# Designing a minibinder against Cas2

The target is the CRISPR-associated endoribonuclease Cas2.

Target sequence: MEHLYIVSYDIRNQRRWRRLFKTMHGFGCWLQLSVFQCRLDRIRIIKMEAAINEIVNHAEDHVLILDLGPAENVKPKVSSIGKTFDPILRQAVIV

Starting binder: DVYRQVASMDSPAKTLVIEISVNERGEVRIVVELIERKDGRVRVRRAVATKIEGLFRAIRAVVEN

Predicted complex (target, then binder):
């Protein structure tokens, strides 16, 4: 049985951030910034946690995984306004 | 707003909403809301951030109290 997970991360080093960003595409779909939506069974969530742990610096990086429950019971909806900024790779903070 | 994105994930037990907006001055507003339903009771938690770097903390705040 697959569950839907939301993964959010705060990585303090740009190289590790890019490594984690690339790795996360192997487990789920990018939503925005440092947030992914992952539909995973029990084996794959354990593999994802192991892959994250190999990349992060446990002293300063943070990863949050929210379990939303069985994926067939979750109704995701995304809407956005803004040309050619889907996804938002931190470009929204350029001032 | 020159940019606005809303993502919601709605399930029987939980609703998570993440809204990110940027106005014409480039000012960022992030609103995260988590609604939890258990045994006929509803608990609503909401957090706001004004910087992109605050997104993780806003999500953590609604998830972990």
């Amino acid at each position: 049985m697959e569950h839907l997970y939301i993964v959010s991360y705060d990585i303090r080093n740009q190289r590790r951030w890019r490594r984690l960003f690339k790795t996360m595409h192997g487990f789920g779909c990018w939503l925005q910034l440092s947030v992914f939506q992952c539909r995973l069974d029990r084996i794959r969530i354990i593999k994802m946690e192991a892959a994250i742990n190999e990349i992060v610096n446990h002293a300063e990086d943070h990863v949050l995984i929210l379990d939303l429950g069985p994926a067939e019971n979750v109704k995701p909806k995304v809407s956005s306004i803004g040309k050619t900024f889907d996804p938002i790779l931190r470009q929204a903070v350029i001032v | 707003d020159v940019y606005r994105q809303v993502a919601s994930m709605d399930s029987p037990a939980k609703t998570l909403v993440i809204e990110i907006s940027v106005n014409e001055r480039g000012e960022v507003r992030i609103v995260v809301e988590l609604i939890e339903r258990k045994d006929g009771r509803v608990r609503v938690r909401r957090a706001v951030a004004t910087k992109i770097e605050g997104l993780f903390r806003a999500i953590r705040a609604v998830v972990e109290n």

The binder's first strand pairs with a target strand, with R4, V6, S8 and D10 making backbone hydrogen bonds to target I81, S79, K77 and K75. Binder M9 sits among hydrophobic target side chains, while the binder's helix lies across target L33, V35, L64 and L66.

All structures and binding effects here are computed rather than measured. Each variant is made from, and compared with, the best design so far, called the reference. Mutations always refer to the binder.

## 1. R60P

R60, in the helix, grazes target H62 and L64. Should R60P be considered a gain-of-binding variant?

Prediction: No, it loses binding. The binder can no longer be placed reliably, perhaps because proline, lacking a backbone NH, disrupts the helix here.

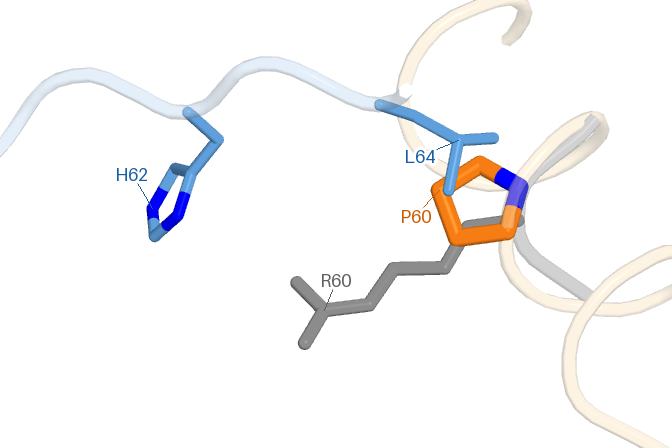
R60P overlaid on the reference pose, with the old side chain gray, the new one orange and target H62 and L64 blue. Dashes in these pictures mark polar contacts in a single prediction; the text goes by what most predictions agree on, which may be fewer bonds.

## 2. S11L

S11 ends the first strand, against target V74. Does the S11L variant lose affinity?

Prediction: Yes, affinity is lost. Its docking becomes uncertain; a small polar residue may suit the entrance to the loop better than leucine.

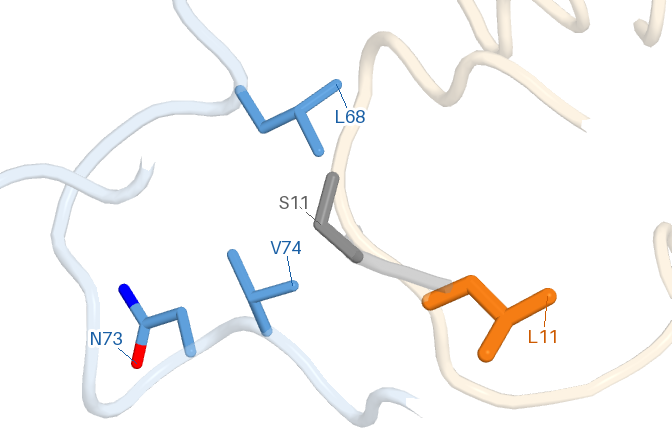
S11L overlaid on the reference pose, with target L68, N73 and V74.

## 3. Y3L

Y3, early in the first strand, brushes target I81 and G82. Would Y3L compromise the binder's hold?

Prediction: Yes, it likely would. No dependable binding arrangement emerges, and tyrosine's faint contacts do not explain why.

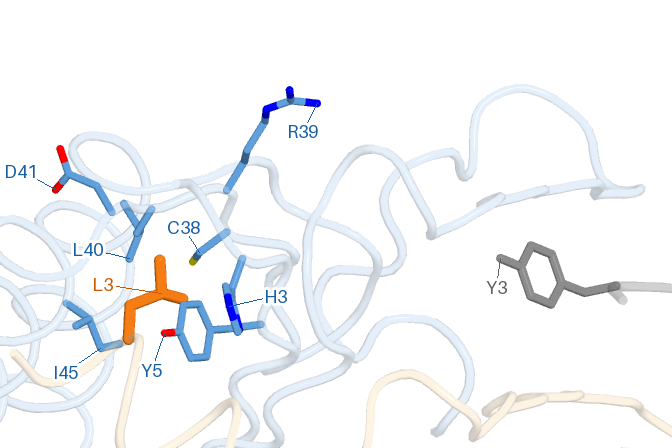
Y3L overlaid on the reference pose, with target residues including H3, Y5 and R39.

## 4. M9I

M9 reaches from the first strand to target I6, L31, L68 and P76. Does binding get worse or better with M9I?

Prediction: Most likely neither. Isoleucine meets the same partners, apparently an even hydrophobic exchange, and binder Q5 gains a hydrogen bond to target S80. The reference keeps methionine.

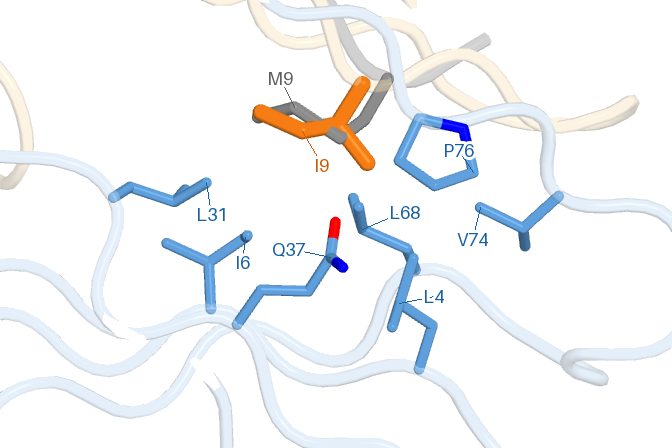
M9I among target I6, L31, L68 and P76.

## 5. I35T

I35, in the third strand, has no lasting contact with the target. Does I35T undermine what the reference does well?

Prediction: No, it builds on it greatly, and I35T is carried forward. Threonine also stays off the interface, but binder Y3 gains a hydrogen bond to target Q32 and contact with T84, while binder V22 meets target F85. The effect is presumably indirect, perhaps a shift in how the binder sits.

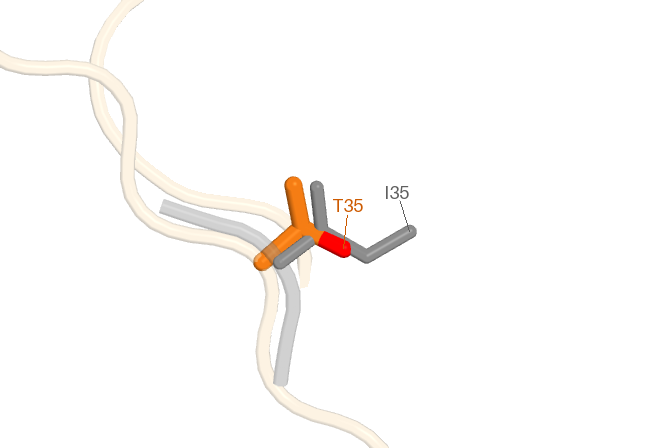
I35T, with no target residue near enough to draw.

## 6. Q5R

Q5, in the first strand, rests against target V78 and S80. If the budget covers only variants that improve binding, does Q5R qualify?

Prediction: It doesn't; binding drops sharply. The binder's placement becomes unreliable. Arginine's length or positive charge may fit poorly beside the paired strands.

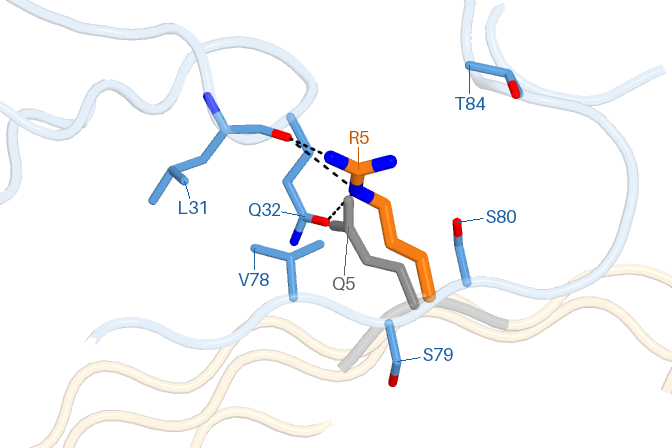
Q5R near target Q32, V78 and S80.

## 7. A7L

A7, in the first strand, lightly contacts target K77 and V78. Should A7L count as a gain-of-binding variant?

Prediction: No, it loses binding. Leucine reaches target L31 and V78, but binder V22 and I59 lose target F85 and S8, respectively. The added bulk may displace other parts of the interface.

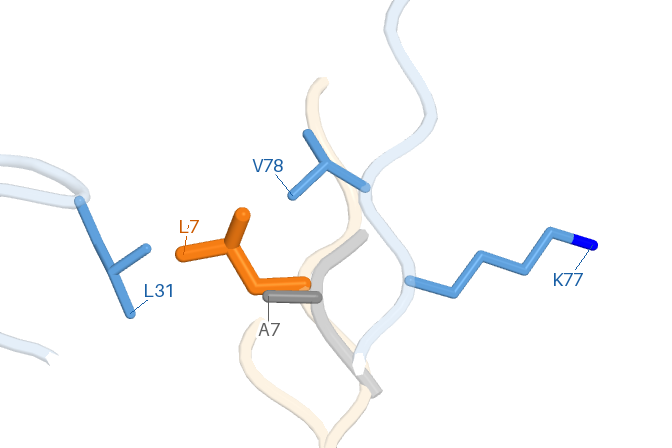
A7L beside target L31, K77 and V78.

## 8. Y3R

Y3 now hydrogen-bonds to target Q32 and lies along the target loop from G82 to F85. Does Y3R lose affinity?

Prediction: Yes, a great deal, and the bound position is unresolved. Since leucine also fares worse, this site probably favors tyrosine's ring, its hydroxyl or both.

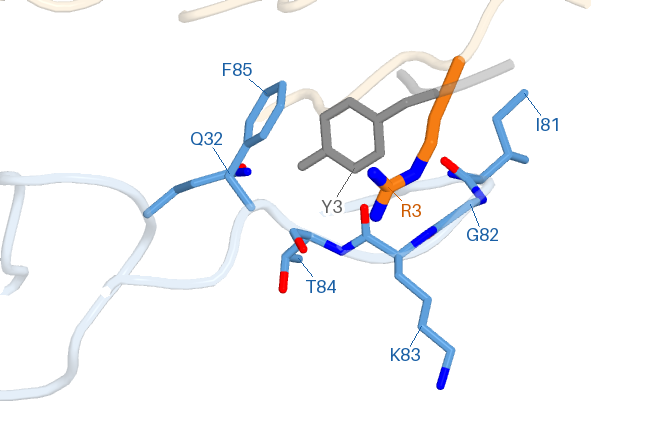
Y3R overlaid on the reference pose, with target Q32 and I81 through F85.

## 9. I52P

I52, early in the helix, touches target L33 and F85. Would I52P compromise the binder's hold?

Prediction: Unlikely; the hold probably tightens, and I52P joins I35T in the reference. Proline retains only target L33, while binder V22, I59 and E64 lose target F85, S8 and L64, respectively. These contacts do not explain the gain. Proline often suits a helix's first turn, so it may steady the backbone.

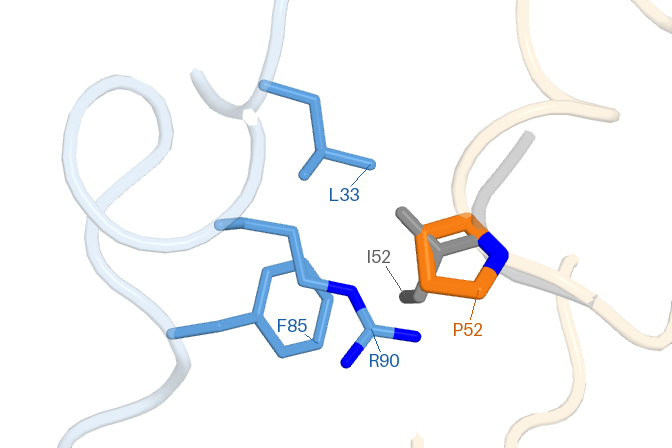
I52P with target L33, F85 and R90.

## 10. A7L

In the updated reference, A7 still only skims target K77 and V78. Does binding get worse or better with A7L here?

Prediction: Worse, most likely. Leucine again meets target L31 and V78, this time as binder Q5 loses V78. Both results suggest there is little spare room.

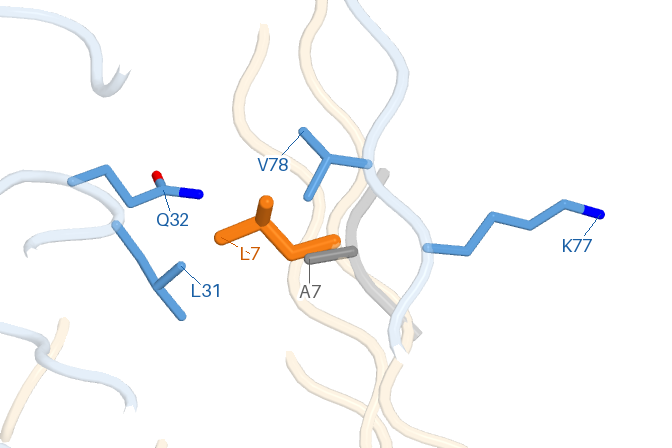
A7L with target L31, Q32, K77 and V78.

## 11. V6W

V6 pairs through its backbone with target S79. Does V6W undermine the reference's binding?

Prediction: Yes, severely. Tryptophan keeps the hydrogen bond and adds contact with target K77, so the contacts leave the loss unexplained. Valine's strong preference for strands may matter.

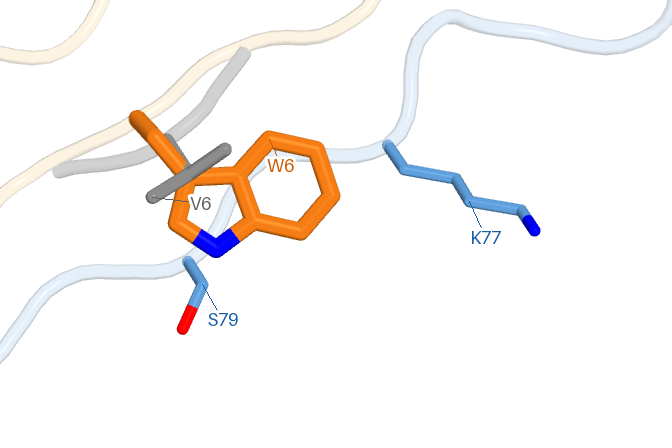
V6W beside target K77 and S79.

## 12. V63L

V63, late in the helix, sits against target L64 and L66. With a budget only for improved binding, does V63L qualify?

Prediction: It doesn't; binding goes down. Leucine keeps target L66 but loses L64, and binder K14 loses its hydrogen bond to the target D67 backbone. Valine's compact shape seems to fit better.

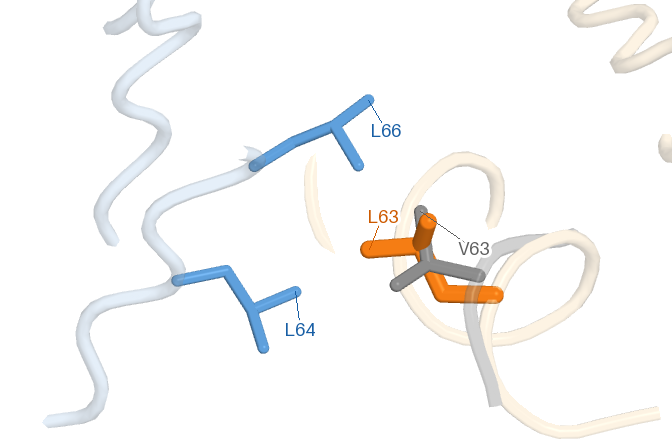
V63L with target L64 and L66.

## 13. D10Y

Binder D10 makes a backbone hydrogen bond with target K75. Should D10Y be considered a gain-of-binding variant?

Prediction: No, it loses binding heavily. No trustworthy docked structure results. Aspartate's negative charge may suit this lysine-bearing stretch of the target better than a bulky neutral ring.

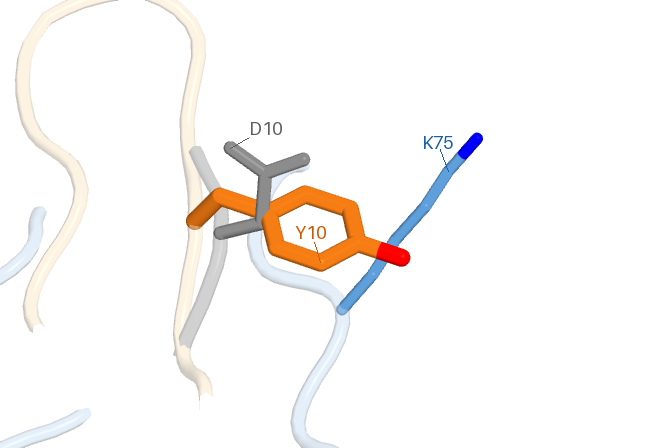
D10Y next to target K75.

## 14. S8W

Binder S8 pairs backbone to backbone with target K77. Does S8W lose affinity?

Prediction: Yes, by a wide margin. The pairing survives and tryptophan leans on K77, so lost contacts are not the explanation. As at position 6, a large ring may remain too exposed.

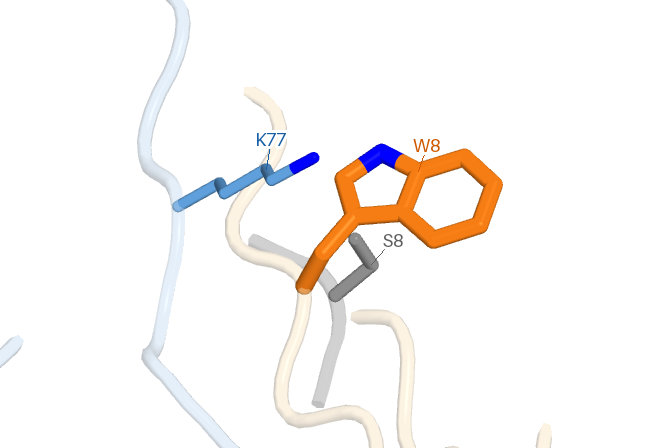
S8W next to target K77.

## 15. M9W

M9 currently nestles against target I6, L68 and P76. Would M9W compromise the binder's hold?

Prediction: Unlikely; the hold probably tightens, and M9W enters the reference. Tryptophan keeps those partners, adds target L4, L31 and V74, and hydrogen-bonds to target Q37. It appears to fill this hydrophobic pocket more fully than methionine or isoleucine, while offering a ring NH that both lack.

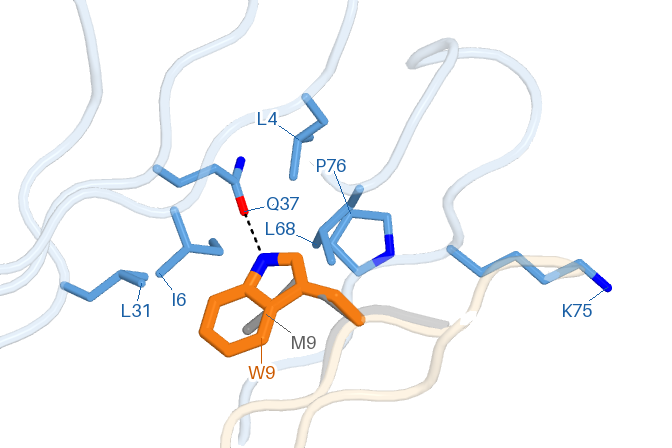
M9W among target L4, I6, L31, Q37, L68 and P76.

## 16. V22M

V22, in the second strand, touches target F85 again in this reference. Does V22M undermine what the reference does well?

Prediction: No, it keeps pace. Methionine also contacts F85, suggesting that either hydrophobic side chain serves. Valine stays.

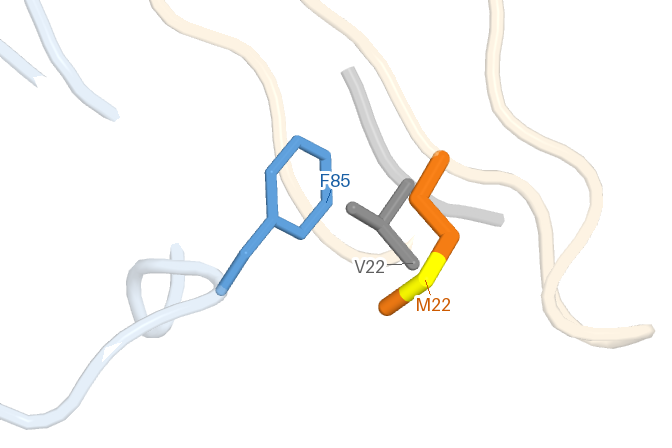
V22M beside target F85.

## 17. I59L

I59, in the helix, makes only glancing contact with target S8, V35 and L64. If only improved binding earns a place, does I59L qualify?

Prediction: It doesn't; binding is flat, so isoleucine stays. Leucine grazes target S8 and L64, and binder R60 loses target L64. Such loose packing may accommodate either isomer.

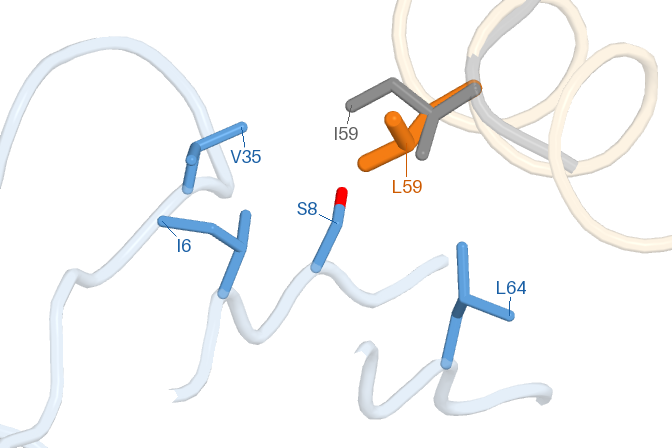
I59L near target I6, S8, V35 and L64.

## The final design

The best design is I35T/I52P/M9W. It is predicted to bind far better than the start, with a confidently modelled interface.

Final sequence: DVYRQVASWDSPAKTLVIEISVNERGEVRIVVELTERKDGRVRVRRAVATKPEGLFRAIRAVVEN

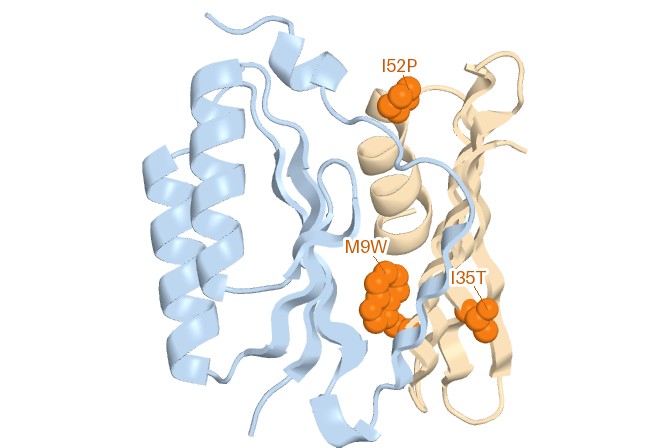
The final complex, with the target pale blue, the binder pale orange and the changed side chains as orange spheres.

## What this target wants

The predictions favor a binder strand whose positions 2, 4, 6, 8 and 10 pair with the target backbone from K83 to K75. Along it, they favor tryptophan at 9, filling the pocket around target I6 and L68 and bonding to Q37, and tyrosine at 3, bonding to target Q32.

In the modelled helix, P52 and L55 cover target L33, compact V63 meets target L64 and L66, and F56, which is never varied, spans target S8 to D10 and H62 to L64. Positions 22 and 59 tolerate the hydrophobic swaps tried, and threonine is favored at 35, away from the interface.

The predictions argue against tryptophan at binder positions 6 and 8, leucine at 3, 7, 11 and 63, arginine at 3 and 5, tyrosine at 10, and proline at 60. They reward added bulk where the target has a pocket to receive it.